The target is a DUF1059 domain-containing protein from an unclassified member of the Acidobacteriota, and the sequence used here may be just one domain of it. Its site includes a helical stretch with acidic, basic and nonpolar side chains, a loop, and the start of the following helix.

Target sequence: MAKVLKCGEVFAGCDTVIYGKDEDEVLAKEEQHARDDHNMTMIPMDTIKEMANHIQDGAQPRRRWFGFR

The binder is an antibody Fv, numbered sequentially along each chain.

Starting design: VH: QVQLQESGPGLVKPSETLSLTCTVSGGEIRYGYWSWIRQPPGKGLEWIGYIFLKEVPDYNPSLKSRVTISVDTAKNQFSLNLNSVTAADTAVYYCARASNVEDKQGKSHNAMDVWGQGTPVTVSS VL: DIVMTQSPLSLPVTPGEPASMSCRSSQSLWRGNGPPRLDWYLQKPGQSPQLLIYLVSNRYSGVSDRFSGSGSGTNFTLKISRVEAEDVGVYYCMQTSYRPYTFGPGTKVDIK

A model of the two together, with the target as the first chain:
Amino acid sequence: MAKVLKCGEVFAGCDTVIYGKDEDEVLAKEEQHARDDHNMTMIPMDTIKEMANHIQDGAQPRRRWFGFR
Amino acid sequence: QVQLQESGPGLVKPSETLSLTCTVSGGEIRYGYWSWIRQPPGKGLEWIGYIFLKEVPDYNPSLKSRVTISVDTAKNQFSLNLNSVTAADTAVYYCARASNVEDKQGKSHNAMDVWGQGTPVTVSS
Amino acid sequence: DIVMTQSPLSLPVTPGEPASMSCRSSQSLWRGNGPPRLDWYLQKPGQSPQLLIYLVSNRYSGVSDRFSGSGSGTNFTLKISRVEAEDVGVYYCMQTSYRPYTFGPGTKVDIK
Repeated sequence: MAKVLKCGEVFAGCDTVIYGKDEDEVLAKEEQHARDDHNMTMIPMDTIKEMANHIQDGAQPRRRWFGFR
Repeated sequence: QVQLQESGPGLVKPSETLSLTCTVSGGEIRYGYWSWIRQPPGKGLEWIGYIFLKEVPDYNPSLKSRVTISVDTAKNQFSLNLNSVTAADTAVYYCARASNVEDKQGKSHNAMDVWGQGTPVTVSS
Repeated sequence: DIVMTQSPLSLPVTPGEPASMSCRSSQSLWRGNGPPRLDWYLQKPGQSPQLLIYLVSNRYSGVSDRFSGSGSGTNFTLKISRVEAEDVGVYYCMQTSYRPYTFGPGTKVDIK
């Protein structure tokens, strides 16, 4: 079962959705995406923890929170 | 409070592999950027690289062909392997972690505020 | 690679008086999305480096307000308003704006 992270939950206005086989792969892909697409050098530890808290199972319907694009 | 301690052999023969371990206590290694830095005798500091989680290393290009940084999350440790060492690799080796810091606008960033004590390594026959 | 330079390399100081040292980068450290990622470390004799100033001008927790940092682009300054004996050591600047991350060669501060 895939794991999923919506980039917009971490970086406002980002429409990218990250998929991985487990949470570690999702976090690794999002870290690379942030470096490539959000001009980051190192992601702050608080943001890494926030990313982990937003990882969901891929079989579940995707949800859009108010305030995300 | 997060603490870091380097361990490993202090003497390595030329052409062999230098292997060091950094043990993390008082915090989880899974989150953050875990770095190795070295200081040759009487000289300044050189960033070797870091690893994010267990998946995303980033190495100094001058060392990239010889260096591997890895994580053992079960042991809460991260390690440095440096292949094919020469006398130029003689140094004190430090492990370090970047912690959350805020700028004057309240935005979060990283700075290396936690360092190990350092472990001296000599490369000699 | 961004080359960091520091001056002076050796800085003799008198307790009670101010001191100043500089750090210069070979390229601008601005990223367009925040302040330059320029940090200052003190390595006291026989110790590992310790963080003093991050992001040019922010004092790390527990660091005396005698230390201040400033600068922009390629030119950065660390000042000590009143030197004390415990300030002896080597002061390094480090940039983390662009990989590979690089340190300056250090300014060695000693009592005259």

Nothing here is measured in a lab: the structures and the effect of every mutation are computed predictions. Each round starts from the best design so far and is compared with it.

## Round 1: CDR-H1

With heavy-chain Y31D, the design is predicted to bind about as well as before, and the mutation is not kept. The tyrosine lies against target I48, K49 and A52, whereas the short aspartate only grazes M45. Heavy-chain Y33 and F52 pick up packing on M45, which may offset the loss of the ring.

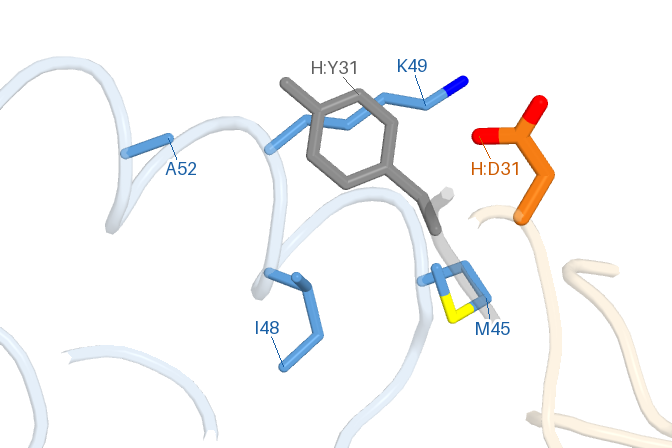
Heavy-chain Y31D near target M45, I48, K49 and A52, with the old side chain gray, the new one orange and target residues blue. Dashes in these pictures mark polar contacts in a single prediction; a bond that most other predictions lack is treated as absent in the text.

## Round 2: CDR-L3

Light-chain Y101F is predicted to bind better and is carried forward. Both rings rest on target M42, and removing the hydroxyl plausibly suits that nonpolar neighbor. The backbone of light-chain T96 also gains a hydrogen bond to target T41, and light-chain R99 gains one to the T41 backbone, suggesting a closer fit along the loop.

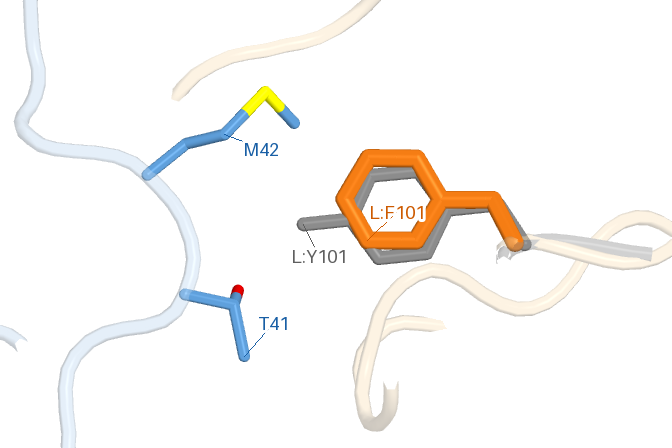
Light-chain Y101F beside target T41 and M42.

## Round 3: Both chains

Heavy-chain V56S and N100Q, together with light-chain N33D and R99L, leave predicted binding about the same and are set aside. Heavy-chain S56 trades packing on target A28 for a hydrogen bond to E31. Heavy-chain Q100 packs on target M45 and D46 but lacks the asparagine's hydrogen bonds to D46.

Light-chain D33 loses hold of the target's H38 and N39 backbone. Light-chain L99 removes a positive charge near target R35, but also gives up a hydrogen bond to T41. Gains and losses may cancel.

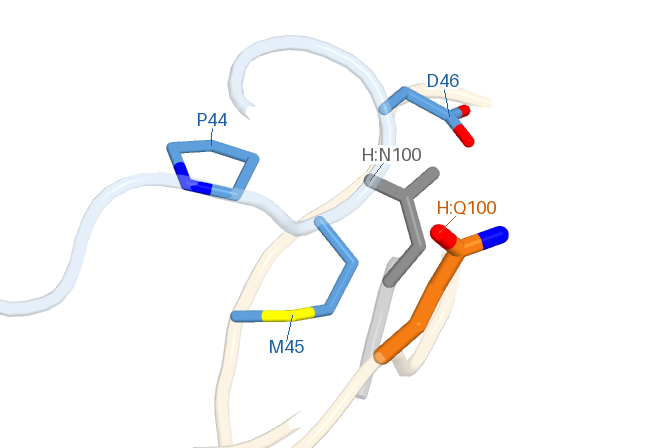
Heavy-chain N100Q beside target P44, M45 and D46.

## Round 4: CDR-H2

The heavy-chain F52W variant is predicted to bind worse, so phenylalanine stays. Tryptophan keeps the packing on target E31 and I48 and reaches L27 as well. However, heavy-chain Y31 leaves target K49, heavy-chain K54 loses its salt bridge to D24, and heavy-chain N100 loses its bond to the D46 backbone. The larger ring probably gains its extra contact by shifting the surrounding loops.

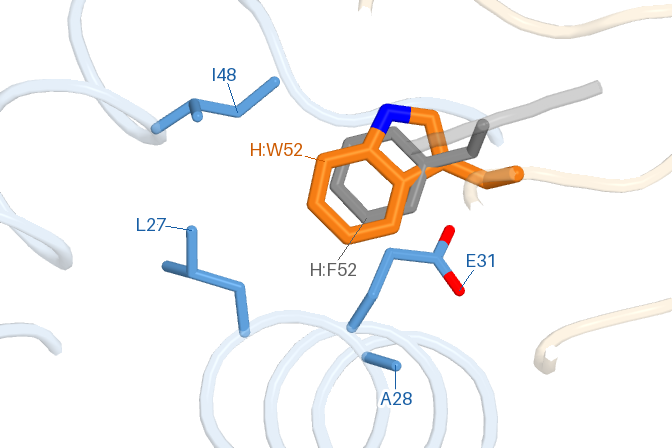
Heavy-chain F52W among target L27, A28, E31 and I48.

## Round 5: Both chains

Combining heavy-chain K54A and S108T with light-chain R31N and T96L gives a design predicted to bind worse, and none is kept. Heavy-chain A54 cannot form the lysine's salt bridge to target D24. Light-chain N31 retains some hydrogen bonding to target N39 but loses the arginine's packing on N39 and T41.

Heavy-chain T108 still rests on target P44, and light-chain L96 keeps the backbone bond to T41. The lost contacts may matter, but no single mutation can be blamed.

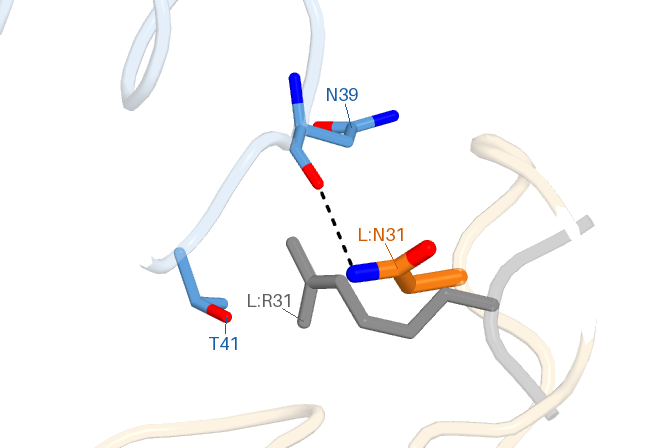
Light-chain R31N beside target N39 and T41.

## Round 6: Both chains

Heavy-chain D58E and N100Q with light-chain N33H and R99F are predicted to bind better, and all four are carried forward. The longer heavy-chain E58 preserves the salt bridge to target R35, while heavy-chain Y50 gains packing and a hydrogen bond there. Light-chain F99 packs on target R35 and T41 without the arginine's like charge.

Heavy-chain Q100 now hydrogen-bonds to target D46 and to the backbone of M45 and D46. Light-chain H33 makes no lasting contact, and heavy-chain K54 loses its salt bridge, which is evidently dispensable here. Round 3 also introduces Q100 and removes R99 without a gain, so the benefit may depend on the combination, perhaps its better fit around target R35.

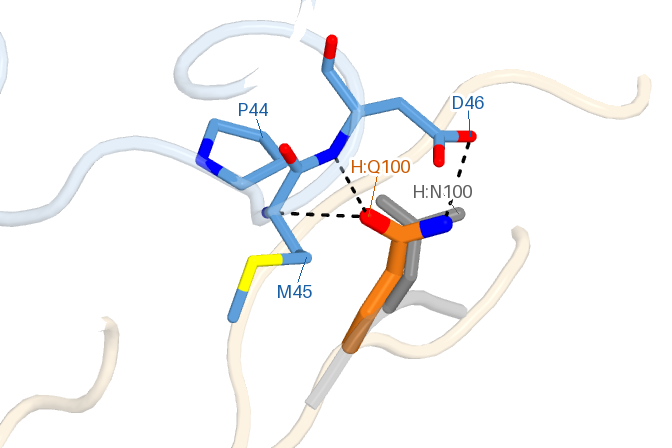
Heavy-chain N100Q with target P44, M45 and D46.

## Round 7: CDR-H2

Heavy-chain P57T makes no clear difference to predicted binding and is not adopted. The proline's backbone hydrogen-bonds to target R35, while threonine only brushes that residue. Neighboring heavy-chain V56 loses its R35 contacts too. These links appear expendable, possibly because heavy-chain Y50 and E58 still hold the arginine.

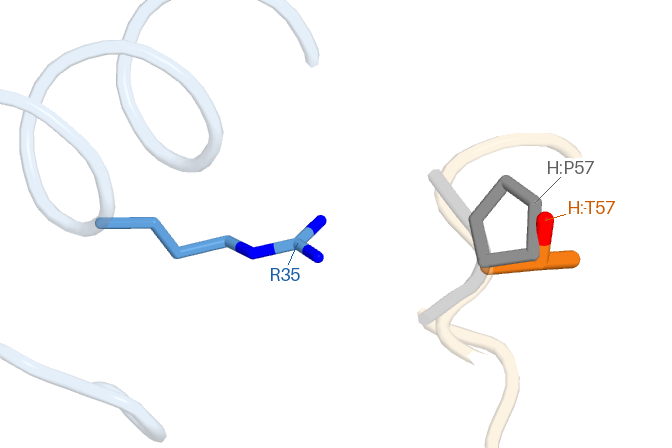
Heavy-chain P57T next to target R35.

## Round 8: CDR-H1

With heavy-chain Y33K, the antibody is predicted to bind far worse, and the mutation is dropped. The tyrosine packs on target E31, M42 and I43, and hydrogen-bonds to E31 and the I43 backbone, linking helix and loop. The lysine variant yields no reliable model of the complex. Although lysine could in principle pair with E31, a flexible charged chain seems a poor substitute for a rigid ring with a polar tip.

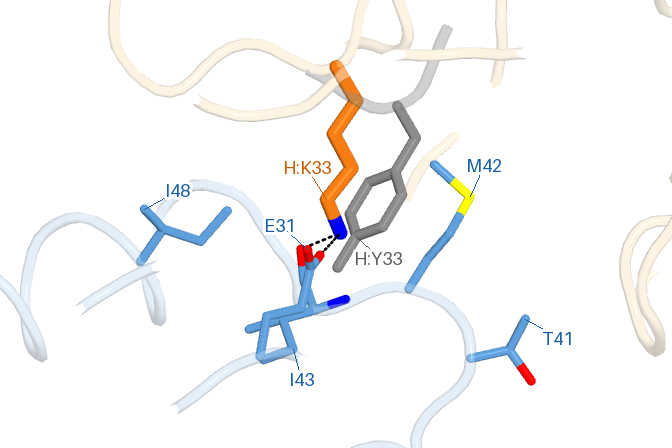
Heavy-chain Y33K with target E31, T41, M42, I43 and I48.

## Round 9: CDR-H3

Predicted binding is essentially unchanged by heavy-chain A98S, so alanine remains. Its methyl group packs on target M42, which the more polar serine hardly reaches. This small contact probably adds little when several aromatic rings already surround the methionine.

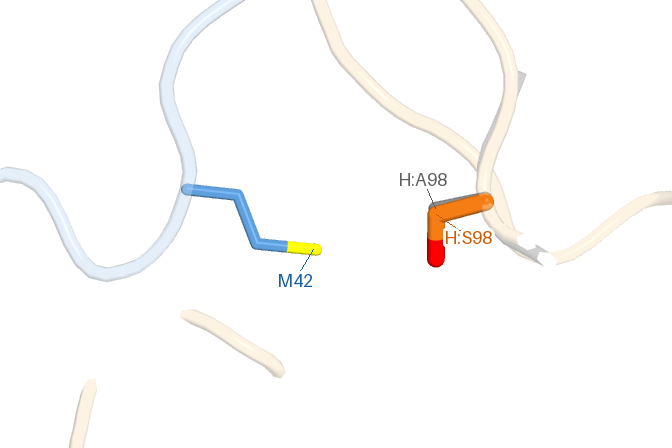
Heavy-chain A98S beside target M42.

## Round 10: CDR-H3 and CDR-L1

Heavy-chain S108P plus light-chain R31N, G32D and R37L is predicted to bind much as before, and the set is not retained. Heavy-chain P108 keeps the packing on target P44 but cannot make the serine's hydrogen bond to D46.

Light-chain N31 bonds to the backbone of target N39 in place of the arginine's contacts, and light-chain D32 adds a hydrogen bond to N39 where glycine makes none. Light-chain position 37 is marginal with either residue. The area around N39 seems to accept several polar arrangements.

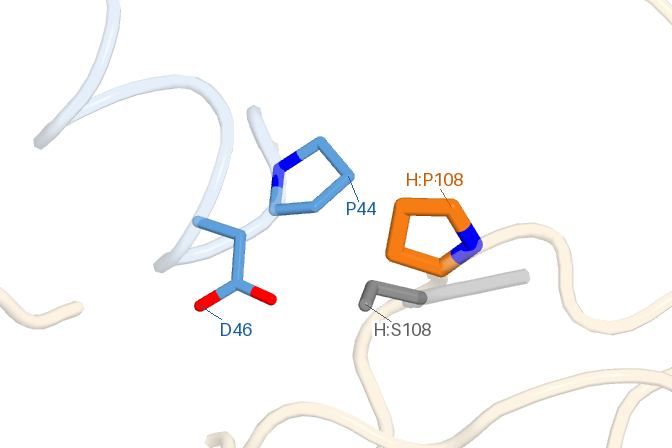
Heavy-chain S108P near target P44 and D46.

## Round 11: Both chains

A design with heavy-chain Y33F and E55Y and light-chain R31L is predicted to bind far worse and is discarded. Heavy-chain F33 still packs on target E31 and M42 but, lacking a hydroxyl, loses the bonds to E31 and the I43 backbone. Light-chain L31 gives up hydrogen bonding to target N39.

Heavy-chain Y55 reaches much further than the glutamate, packing on target K21, D24, E25 and A28 and bonding to D22, without rescuing the design. Given round 8, the loss of Y33 is a likely cause, though this round does not isolate it.

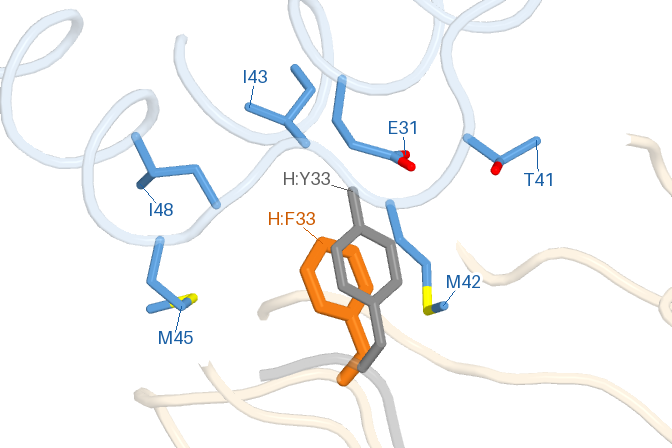
Heavy-chain Y33F with target E31, T41, M42, I43, M45 and I48.

## Round 12: Both chains

Heavy-chain G32L, joined by light-chain G32D and T96S, is predicted to bind better, and all three are carried forward. Heavy-chain L32 packs on target M45 where glycine offers no side chain, a natural nonpolar pairing, although heavy-chain Y31 and Q100 give up their packing there.

Light-chain D32 only skims target N39. Light-chain S96 keeps the backbone bond to target T41 while losing threonine's packing on M42. The leucine is an appealing explanation, but the gain belongs to the group.

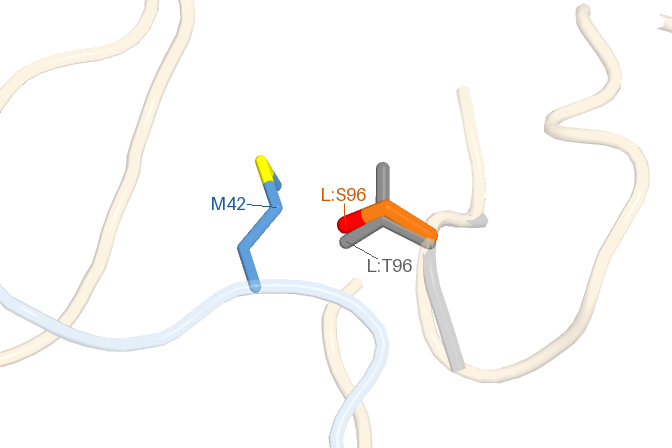
Light-chain T96S beside target M42.

## Round 13: CDR-H2

Tried alone, heavy-chain V56S is predicted to bind neither better nor worse, and valine stays. Valine packs on target A28 and Q32, whereas serine keeps A28 and hydrogen-bonds to E31 and R35. Heavy-chain E58 meanwhile loses its packing on R35. New hydrogen bonds need not be a net gain, since polar groups must shed water to form them.

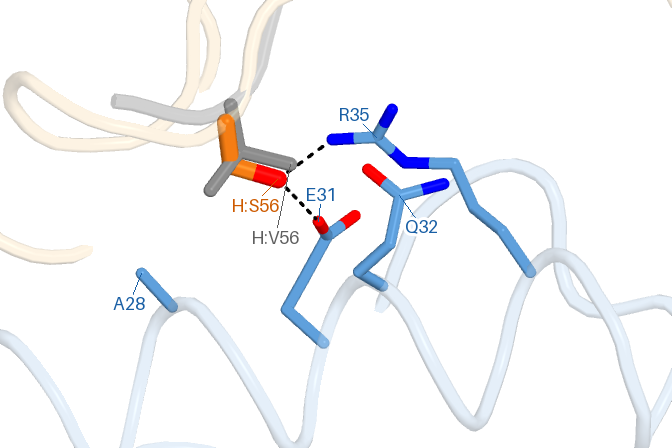
Heavy-chain V56S among target A28, E31, Q32 and R35.

## Round 14: CDR-H1 and CDR-H2

Heavy-chain R30N, Y50S, L53F and E58R together are predicted to bind far worse and are rejected. No dependable pose emerges, so only the former contacts offer clues. R30 forms salt bridges with target E23 and D24, and L53 fits against D24, L27 and A28. Y50 spans target R35, T41 and M42, while E58 pairs with R35.

Removing the tyrosine ring and placing a positive charge opposite R35 could each be costly, but the four effects cannot be separated.

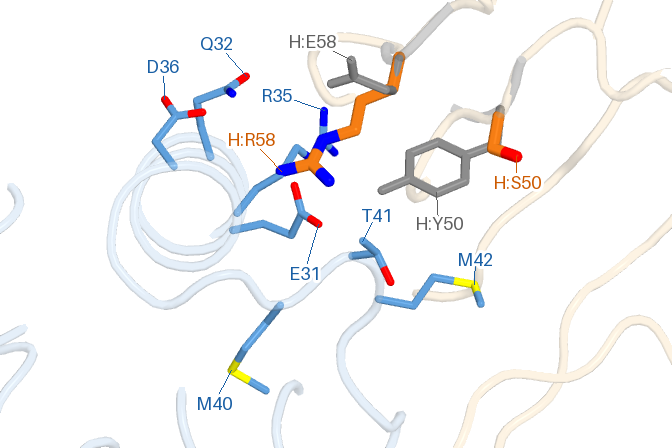
Heavy-chain Y50S and E58R, laid onto the earlier design's pose, with target E31, Q32, R35, D36, M40, T41 and M42.

## Round 15: Both chains

Heavy-chain P57T with light-chain R37L and Y98F leaves predicted binding level, and the mutations are not kept. This time heavy-chain T57 preserves the backbone bond to target R35. Light-chain R37 now bonds to target T41 and the M42 backbone, and leucine loses both links. Light-chain position 98 stays at the fringe. The contacts do not explain why losing the arginine's bonds costs so little.

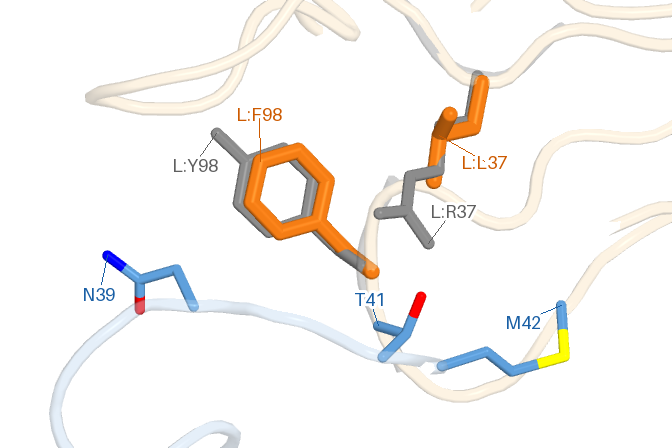
Light-chain R37L and Y98F near target N39, T41 and M42.

## Round 16: CDR-L3

On its own, light-chain Y98F is predicted to bind about equally well and is not taken up. Either ring makes only glancing contact with target N39 and T41. The same substitution helps at light-chain position 101, but here the ring is probably too peripheral for its hydroxyl to matter.

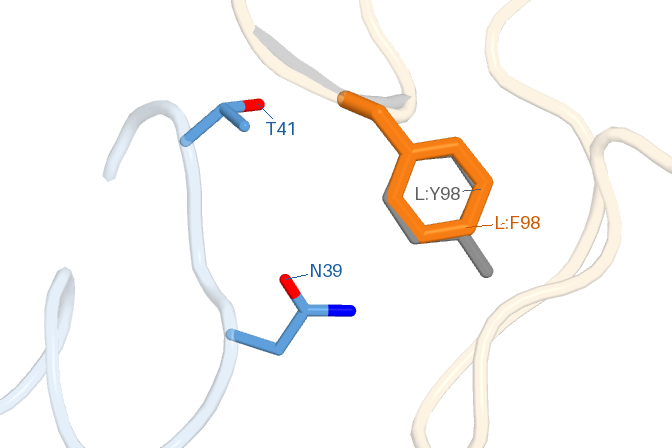
Light-chain Y98F near target N39 and T41.

## Round 17: Both chains

Heavy-chain L32T, S108D and N110L, along with light-chain S96T, are predicted to bind far worse and are dropped. Heavy-chain D108 still packs on target P44 but brings a negative charge close to D46. Heavy-chain L110 packs on target M42 and P44 yet loses the asparagine's hydrogen bond to the I43 backbone.

Heavy-chain T32 still touches target M45, and light-chain T96 regains packing on M42. Charge repulsion and the lost bond are plausible causes, although the set also undoes part of round 12.

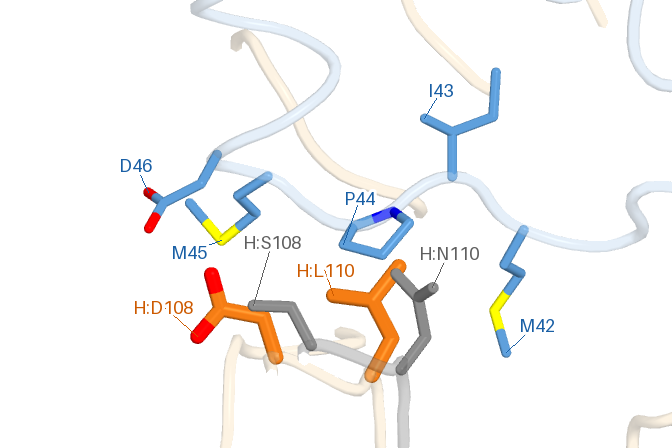
Heavy-chain N110L and S108D along target M42, I43, P44, M45 and D46.

## Round 18: CDR-H2

The heavy-chain Y50W variant is predicted to bind far worse, so tyrosine is retained. Tyrosine packs on target R35 and M42 and hydrogen-bonds to R35 and the T41 backbone. Tryptophan manages only a faint contact with T41, and heavy-chain P57 and E58 also lose contacts with R35. The bulkier ring probably cannot fit the space or reproduce the hydroxyl's bonds.

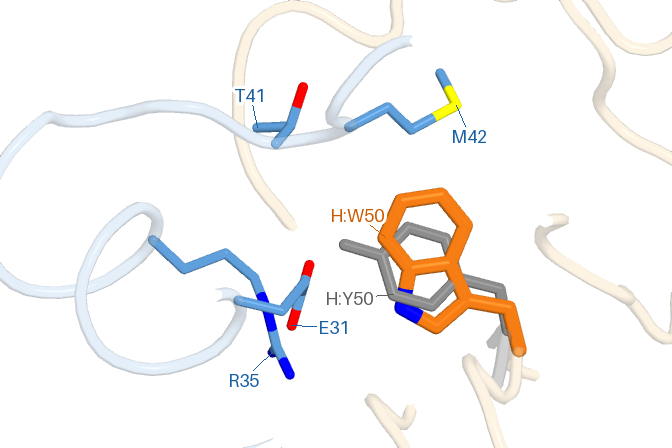
Heavy-chain Y50W with target E31, R35, T41 and M42.

## What the target wants

The best design overall comes from round 12. It carries heavy-chain G32L, D58E and N100Q, and light-chain G32D, N33H, T96S, R99F and Y101F. It is predicted to bind far better than the starting design, with moderate confidence in the modelled interface.

Final design: VH: QVQLQESGPGLVKPSETLSLTCTVSGGEIRYLYWSWIRQPPGKGLEWIGYIFLKEVPEYNPSLKSRVTISVDTAKNQFSLNLNSVTAADTAVYYCARASQVEDKQGKSHNAMDVWGQGTPVTVSS VL: DIVMTQSPLSLPVTPGEPASMSCRSSQSLWRDHGPPRLDWYLQKPGQSPQLLIYLVSNRYSGVSDRFSGSGSGTNFTLKISRVEAEDVGVYYCMQSSYFPFTFGPGTKVDIK

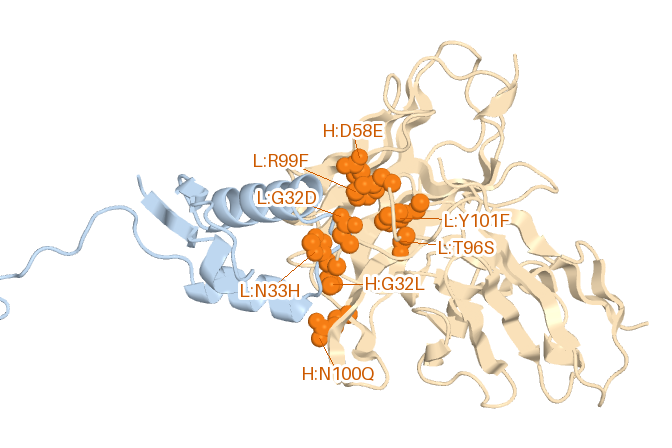
The whole final complex, with the target pale blue, the binder pale orange and side chains that differ from the start as orange spheres.

The predictions favor tyrosines at heavy-chain positions 33 and 50, which combine packing around target M42 with hydrogen bonds to E31, R35 and the loop backbone. They also favor phenylalanine at light-chain 101 against M42 and at heavy-chain 52 against E31 and I48.

Evidence from grouped mutations more tentatively supports an acid at heavy-chain 58 and an uncharged ring at light-chain 99 around target R35, leucine at heavy-chain 32 against M45, and amides at heavy-chain 100 and 110 to bond with the target backbone. Heavy-chain R30 complements the acidic E23 and D24. Heavy-chain positions 31, 56, 57 and 98 and light-chain 98 tolerate the substitutions tried.

The predictions argue against replacing either central tyrosine, enlarging heavy-chain 50 or 52 to tryptophan and, less certainly, placing a positive charge opposite target R35 or another negative charge beside D46.